# Shaping a minibinder to a rhodanese domain

A protein surface that mixes nonpolar and charged side chains poses a problem: a binder must shield the nonpolar ones from water without burying the charges unpaired. The target here, a bacterial rhodanese domain-containing protein, offers such a surface, with phenylalanine, proline and aliphatic residues close to lysine, arginine and glutamate. The binder is a 70-residue helical miniprotein.

Target sequence: MPKRISPEEANDLLQQGYTYVDVRSEAEFEACHPAGAVNIPFMHRSAAGMTPNPLFIEAFETAFPPESKIVLGCAGGNRSLKAAQLLEATGREDLVECRTGFGGARDAAGQVIEKGWQDSGLPCEVGQPPQRSWEAVRSKLPSR

Starting binder: MEELLELFKELVKEKRKKGKINNEEIFYTFMYFVPDNIEEILKKYGIDYDDYVKEFEKEAKEMLKKLKSQ

This is the structural model for those sequences.
């Protein structure tokens, strides 16, 4: 099981050379994301709703050797926990997860019950960085 | 749930060793064993969560036994 940490603890690890991997959709990442984050969507957002990204495991393994120092994050913690569990099942160890993601953990009514990265006053970026976007990560995979 | 995830990890390891699974198949198989909203669904039908998980653990163990016998 991954170690689940606060946004502040995640930021401290980034100062120690960890990379924040944002597993949200491209649109969510573009709107706002942790400064320095790399986008590898766990699910794609489309007109049909949320669908699995079939390239997720390959993209992650291509971008990050097994010894890489990684913090996973999503919108509220659900997608990143599942992503971490899946990656652990493929043999990756010592995964760390930002338990409240970017937007914060929410209850059934949609109310924030624990702050995420954004509301913790931590550094953010917008847009699609040329070396850290999903497009950049995907471009390094074998031709499909 | 912890035991189910460990069994899934071993299934992936054995299937990869034998060349019987690719990354897309691993992802979709994971979603079969760890479906979204499962607690809500189980509550609606009055199914005990631990009993549900034990059925998938039994299924995973049977698959693993077959793989190791090949």
């Amino acid at each position: 099981m991954p170690k689940r940490i606060s946004p502040e603890e995640a930021n401290d690890l980034l100062q120690q050379g960890y990379t924040y991997v944002d597993v949200r959709s491209e649109a969510e990442f573009e709107a706002c994301h942790p400064a320095g984050a790399v986008n590898i969507p766990f699910m794609h957002r489309s007109a049909a709703g949320m669908t699995p990204n079939p390239l997720f495991i390959e993209a992650f393994e291509t971008a990050f050797p097994p010894e890489s120092k990684i913090v996973l994050g999503c919108a509220g913690g659900n997608r990143s926990l599942k992503a971490a569990q899946l990656l652990e099942a493929t043999g990756r160890e010592d995964l760390v997860e930002c338990r409240t993601g970017f937007g914060g953990a929410r209850d059934a009514a949609g109310q924030v019950i624990e702050k995420g990265w954004q509301d913790s006053g931590l550094p953010c970026e917008v847009g699609q960085p040329p070396q850290r976007s999903w497009e950049a990560v995907r471009s390094k995979l074998p031709s499909r | 749930m912890e035991e189910l995830l460990e069994l899934f990890k071993e299934l992936v390891k054995e299937k990869r060793k034998k060349g019987k699974i690719n990354n897309e198949e691993i992802f979709y198989t994971f979603m079969y064993f760890v479906p979204d909203n499962i607690e809500e669904i189980l509550k609606k039908y009055g199914i005990d969560y631990d009993d549900y998980v034990k059925e998938f653990e039994k299924e995973a163990k049977e698959m693993l036994k077959k793989l190791k016998s090949q």

All structures and effects on binding are computational predictions, and none has been measured. Each round makes changes to the binder and compares the result with the parent sequence, meaning the best design so far.

## The binder's helices and neighboring loops

Round 1 combines K9F, F30L and D36W. Against the target, this variant is predicted to perform far worse than the parent sequence. In the parent, binder K9 on helix 1 rests against target A89, binder F30 on helix 2 covers target K82, Q85 and L86, and the loop residue D36 forms a salt bridge with target K82. The variant has no reliable bound structure. Losing a broad ring and a charge pair could both matter, but their effects cannot be separated.

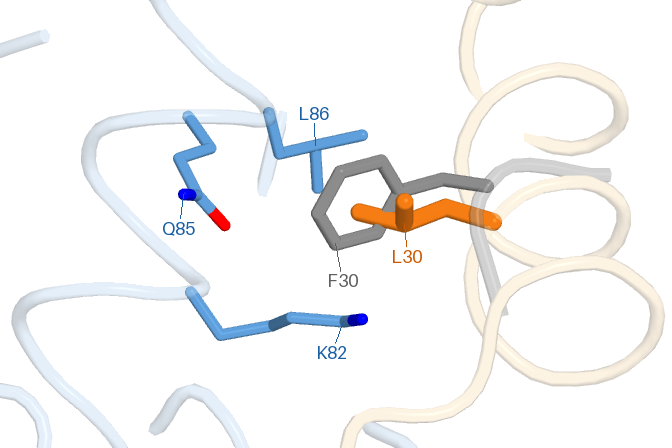
F30L near target K82, Q85 and L86, with the old side chain gray, the new one orange and target residues blue. Throughout, dashed lines are the polar contacts of just the one model drawn; only those that persist from model to model count as bonds in the text.

Round 2 introduces N23D and N37D, which make the predicted interaction weaker. Binder N23 on helix 2 originally lies against target I57, while N37, in a loop, has no lasting contact. With both amides turned into acids, the binder cannot be placed with confidence. Repulsion between D23 and the nearby target E58 and E61 is a plausible cause.

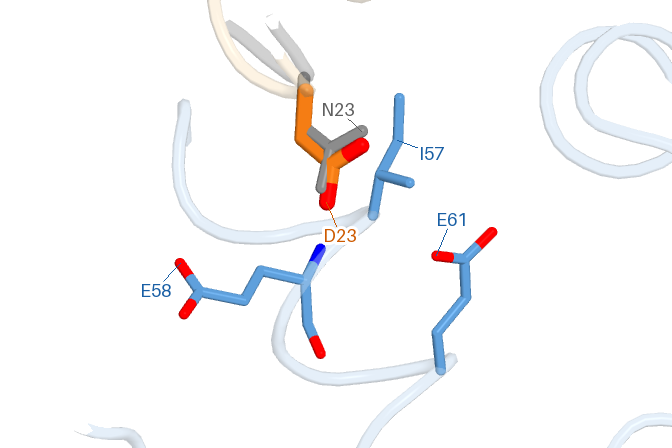
N23D beside target I57, E58 and E61.

Consider K20L in round 3. It is predicted to help binding. Neither lysine nor leucine at this loop position steadily touches the target. Elsewhere, binder N23 gains a hydrogen bond to target E61, and binder E2 leaves target M1. The benefit appears indirect, perhaps through the loop's influence on helix 2. K20L is carried forward.

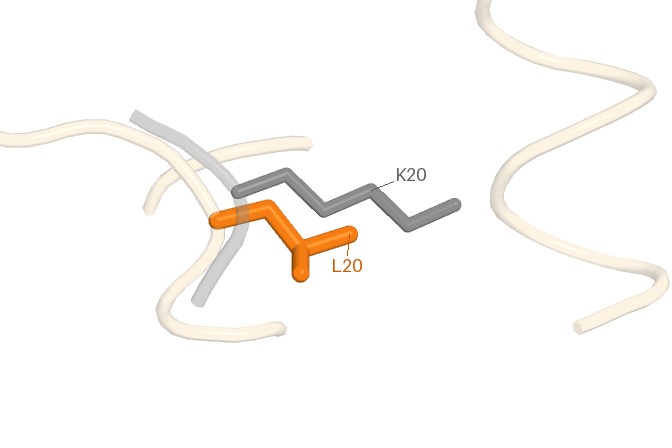
K20L, with no target residue close enough to draw.

In round 4, the V34A variant performs worse than the parent sequence in the prediction. This loop residue hydrogen-bonds to target K82 through its backbone, and alanine preserves that bond, so the contacts do not explain the loss. Valine's branched side chain may help hold the loop in shape.

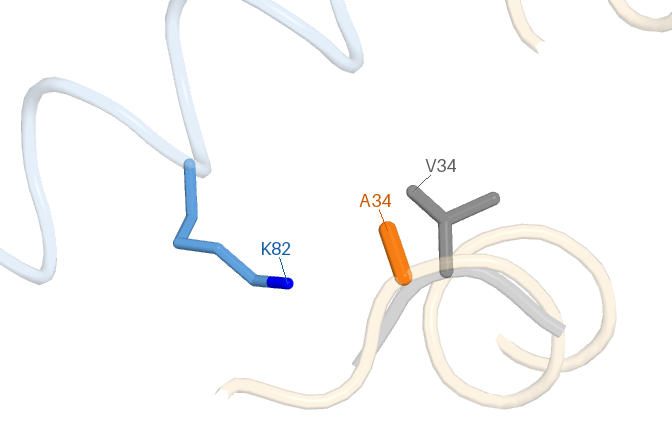
V34A beside target K82.

Round 5 pairs F27S with D36K, making the computed interaction far weaker. Binder F27 on helix 2 spreads over target F42, P52, N53, P54, F56 and L86, whereas D36 now only grazes target K82. No dependable binding arrangement emerges for the variant. Serine would leave a largely nonpolar patch uncovered, and lysine would bring positive charge toward K82. Either could be costly.

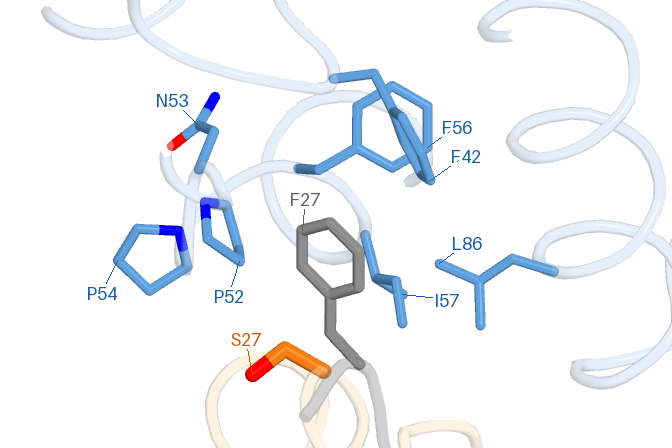
F27S overlaid on the parent's pose, with target F42, P52, P54, F56 and L86 among the residues shown.

Round 6 brings F8E and I26V. Together they are expected to hurt binding greatly. In the parent, binder F8 on helix 1 meets target A89, and binder I26 on helix 2 meets target I57. The variant's placement is uncertain. Glutamate puts a charge where a ring touched a methyl group, and valine shortens the other contact, so both probably erode nonpolar packing.

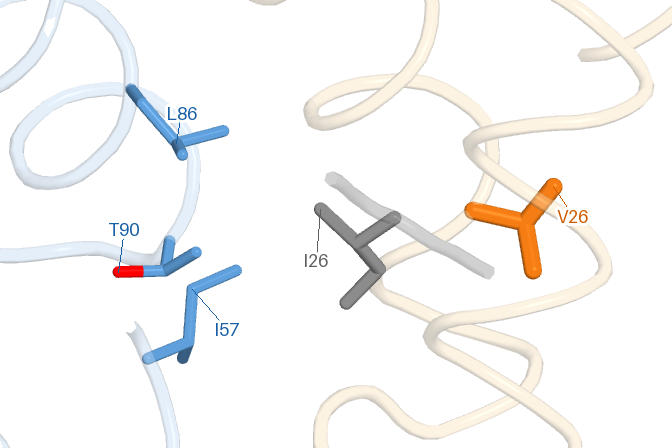
I26V overlaid on the parent's pose, near target I57, L86 and T90.

## The first helix and its surroundings

The V12W variant of round 7 is predicted to perform far worse than the parent sequence. Binder V12 only brushes target A89, and with tryptophan there, no credible complex is found. A light contact need not mean spare room: the large indole may crowd the target or the binder's own helices.

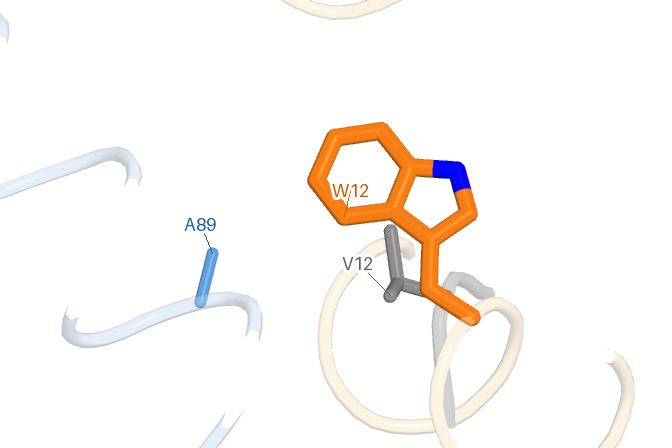
V12W next to target A89.

In round 8, F8W and Y28W make the modelled interaction weaker. Binder W8 still meets target A89, and W28 on helix 2 lies on target P52 and P54 as tyrosine does. Binder K9 gains a salt bridge to target E88 and V12 settles against target A89, but binder V34 loses its backbone hydrogen bond to target K82. The larger rings reach no new partners and may shift the binder at that bond's expense.

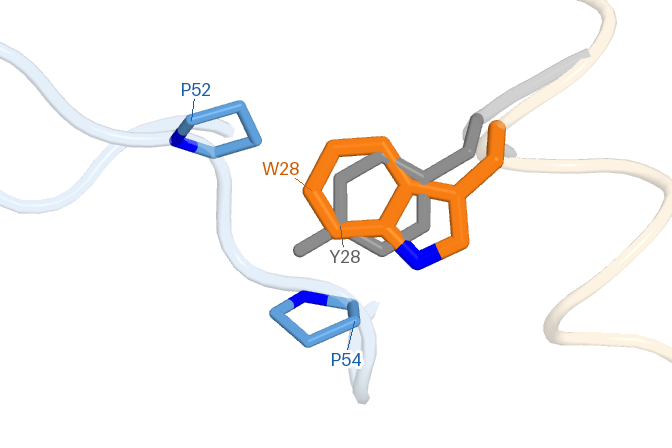
Y28W beside target P52 and P54.

Round 9 turns to K9Y, which is predicted to hurt binding. The parent's lysine lies against target A89, while the tyrosine variant has no trustworthy docked position. Lysine offers a flexible hydrocarbon stem and a positive tip near target E88, a combination that a rigid, neutral ring may be unable to replace.

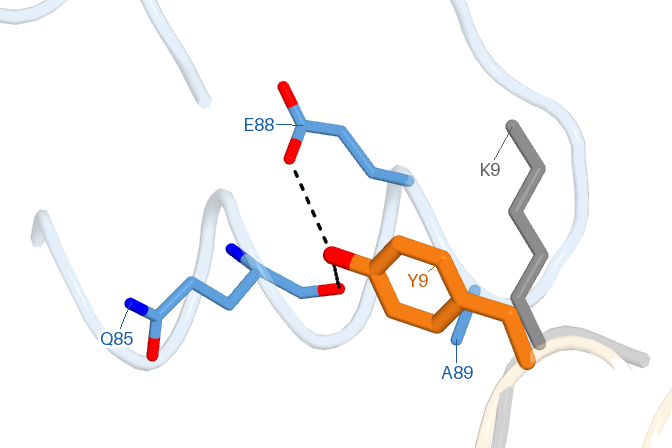
K9Y near target Q85, E88 and A89.

## The second helix and its surroundings

Round 10 makes F27L and F30P, and the variant's computed performance is far worse than the parent's. The binder's phenylalanines together cover the stretch from target P52 and P54 to K82 and L86. Without them, the complex cannot be modelled reliably. Proline lacks the backbone NH that a helix needs and may distort helix 2, so this round says little about leucine alone.

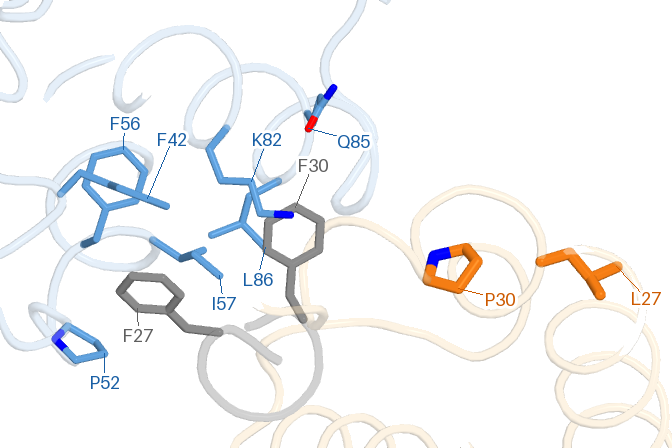
F27L and F30P overlaid on the parent's pose, near target F42, P52, F56, K82 and L86.

Round 11 combines N23D, F27T and Y45K, which make the predicted interaction far weaker. In the parent, binder N23 touches target I57 and hydrogen-bonds to E61, binder F27 covers the nonpolar patch, and Y45 on helix 3 makes no steady contact. The variant finds no well-defined position. Aspartate cannot donate asparagine's hydrogen bond, and threonine brings a hydroxyl to a greasy surface. Both are possible causes.

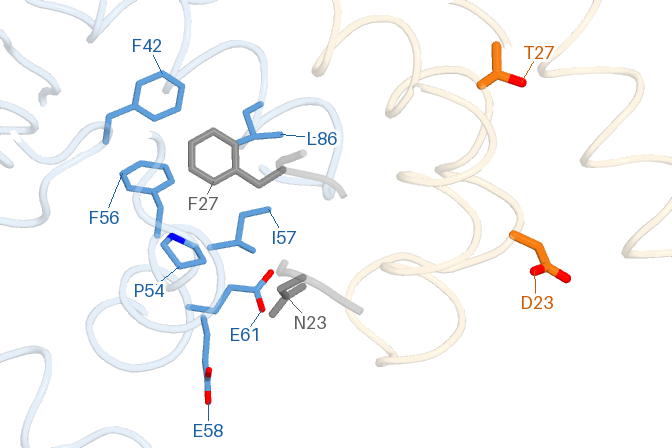
F27T and N23D overlaid on the parent's pose, near target F42, P54, I57, E61 and L86.

Take L5F with N23D in round 12. The pair is expected to hurt binding. Binder L5 on helix 1 normally rests on target Q85, and N23 engages target I57 and E61, but the variant's contacts cannot be assigned with confidence. The recurring losses with N23D fit repulsion from the target's glutamates, although that change is never tested alone.

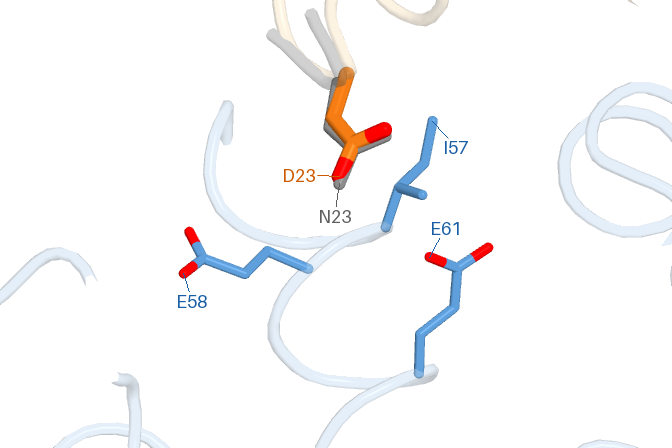
N23D with target I57, E58 and E61.

In round 13, the variant with K9N and M31E is predicted to perform far worse than the parent sequence. Binder K9 and M31 originally lie against target A89 and F42, respectively, and the variant yields no convincing complex. Asparagine lacks lysine's reach and charge, while glutamate would set a negative charge beside an aromatic face, perhaps at a high cost in lost hydration.

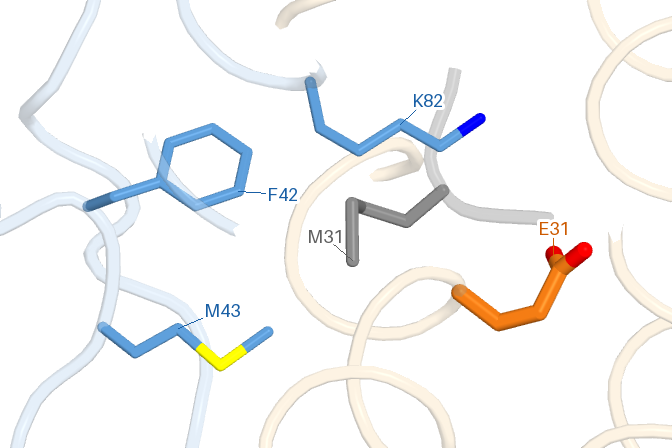
M31E near target F42, M43 and K82.

Round 14 introduces F27V and A60I, making the modelled interaction stronger. Binder V27 gives up most of phenylalanine's partners, keeping target P54 and adding I57. Position 60, on helix 4, stays clear of the target. Binder M31 now reaches target P52 and the backbone of binder P35 hydrogen-bonds to target K82, while binder N23 loses its bond to target E61. A compact nonpolar side chain may let helix 2 seat differently, or I60 may support the fold. Both changes are kept.

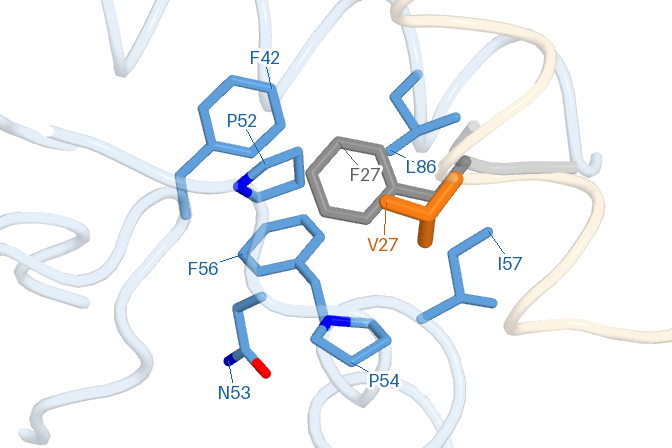
F27V among target F42, P52, P54, F56, I57 and L86.

Round 15 tries E24L with V27I. They are predicted to hurt binding severely. In the parent, binder E24 and V27 both touch target P54, and V27 also meets target I57. The variant cannot be positioned reliably. Isoleucine's extra carbon might disturb the new fit, or leucine might suit position 24 less well than a side chain with a water-loving tip.

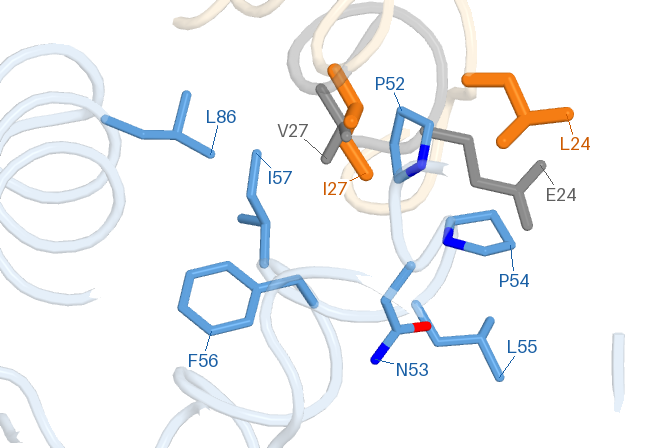
V27I and E24L near target P52, P54 and I57.

## The loop after helix 2 and the adjoining helices

In round 16, the variant carrying M31Q and D36I is predicted to perform better than the parent sequence. Binder Q31 keeps methionine's contact with target P52 but leaves F42. Where D36 only skims target K82, I36 nestles against target N78, R79 and K82 and makes a backbone hydrogen bond to N78. Binder V34 now packs against target K82, although the bond from binder P35 disappears. Arginine and lysine have long hydrocarbon stems, which may explain why isoleucine suits this basic patch. Both changes pass into the parent sequence, with neither tested separately.

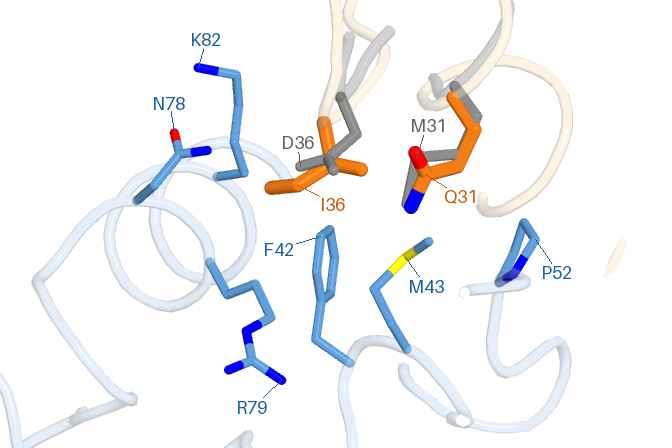
D36I and M31Q near target F42, M43, P52, N78, R79 and K82.

Round 17 makes Y45E on helix 3, together with Y49E and E57K on helix 4. The computed interaction becomes stronger. None of these binder positions steadily contacts the target before or after, though binder I36 trades side-chain packing on target N78 for F42. The contacts offer little explanation, and an effect on the binder's fold or charge distribution is possible. All three changes are retained.

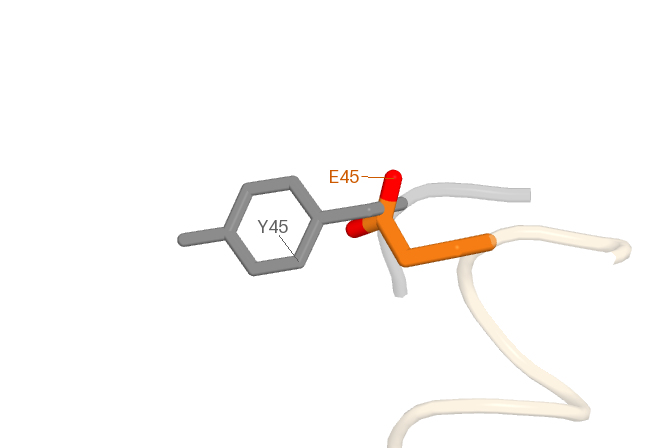
Y45E, with no target residue near enough to show.

Consider L5Y and I36L in round 18. Together they are expected to hurt binding. Binder Y5 keeps leucine's packing on target Q85 and adds hydrogen bonds to K82 and Q85. Binder L36 touches target M43, N78, R79 and K82, but lacks isoleucine's contact with F42 and its backbone bond to N78. Binder F8 and I26 also gain contacts with target L86 and T90, respectively. The additions apparently fail to compensate, perhaps because branching next to the backbone helps seat the loop.

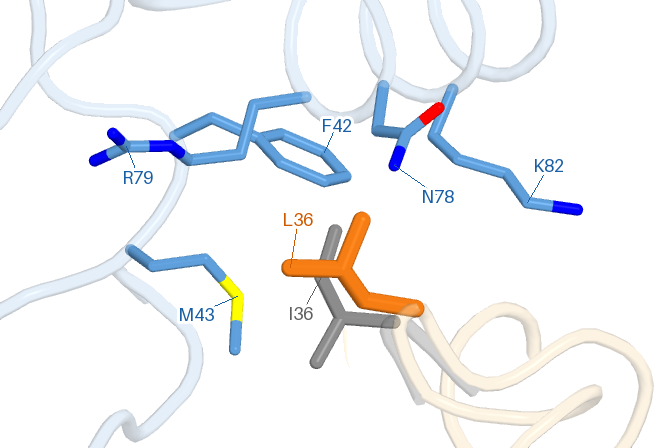
I36L among target F42, M43, N78, R79 and K82.

Round 19 combines L5Y, F30W and I38P, and the variant is predicted to perform far worse than the parent sequence. Binder Y5 still rests on target Q85 and hydrogen-bonds to its backbone and to E88. Binder W30 keeps phenylalanine's contacts with target F42, K82, Q85 and L86, adding a bond to the K82 backbone. On helix 3, P38 loses isoleucine's faint contact with target K82. Binder F8, I26 and Q31 gain packing, yet I36 loses its backbone bond to target N78, as position 36 does in round 18. Proline may disturb the adjoining loop, or the larger rings may displace it.

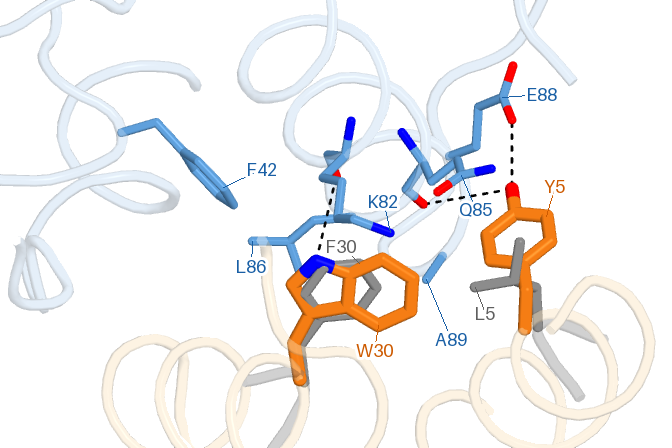
F30W and L5Y near target F42, K82, Q85, L86, E88 and A89.

## The complete interface

The best design comes from round 17 and carries K20L, F27V, M31Q, D36I, Y45E, Y49E, E57K and A60I. It is predicted to bind far better than the starting binder, with a confidently modelled interface.

Final binder: MEELLELFKELVKEKRKKGLINNEEIVYTFQYFVPINIEEILKKEGIDEDDYVKEFKKEIKEMLKKLKSQ

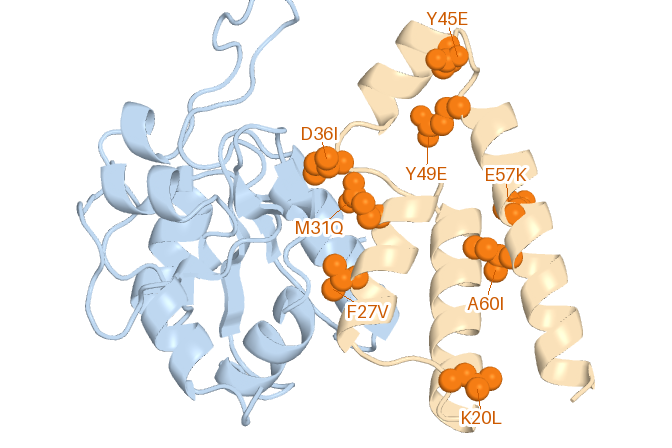
The final complex, with the target pale blue, the binder pale orange and side chains that differ from the start as orange spheres.

The predictions favor nonpolar side chains of well-matched size along binder helix 2: I26 and a compact V27 against target I57, Y28 over target P52 and P54, and F30 across target F42, K82, Q85 and L86. Polar binder residues border them, with a neutral N23 at target I57, E24 at P54 and Q31 at P52. On helix 1, the favored set is L5 against target Q85, F8 and a flexible K9 against target A89, a small V12, and R16 bonding to the backbone of target T90.

In the loop, the predictions favor branched nonpolar residues. Binder V34 lies along target K82, while I36 covers target F42, M43 and R79 and bonds through its backbone to N78. Binder E39 supplies the salt bridge to target K82.

Single changes argue against tyrosine at binder position 9, tryptophan at 12 and alanine at 34. Combined changes argue, less directly, against acids at 8, 23 and 31, small polar residues at 27, and proline in the helices. Extra contacts alone are a poor guide, since the predictions favor a close fit that preserves the loop's backbone hydrogen bonding.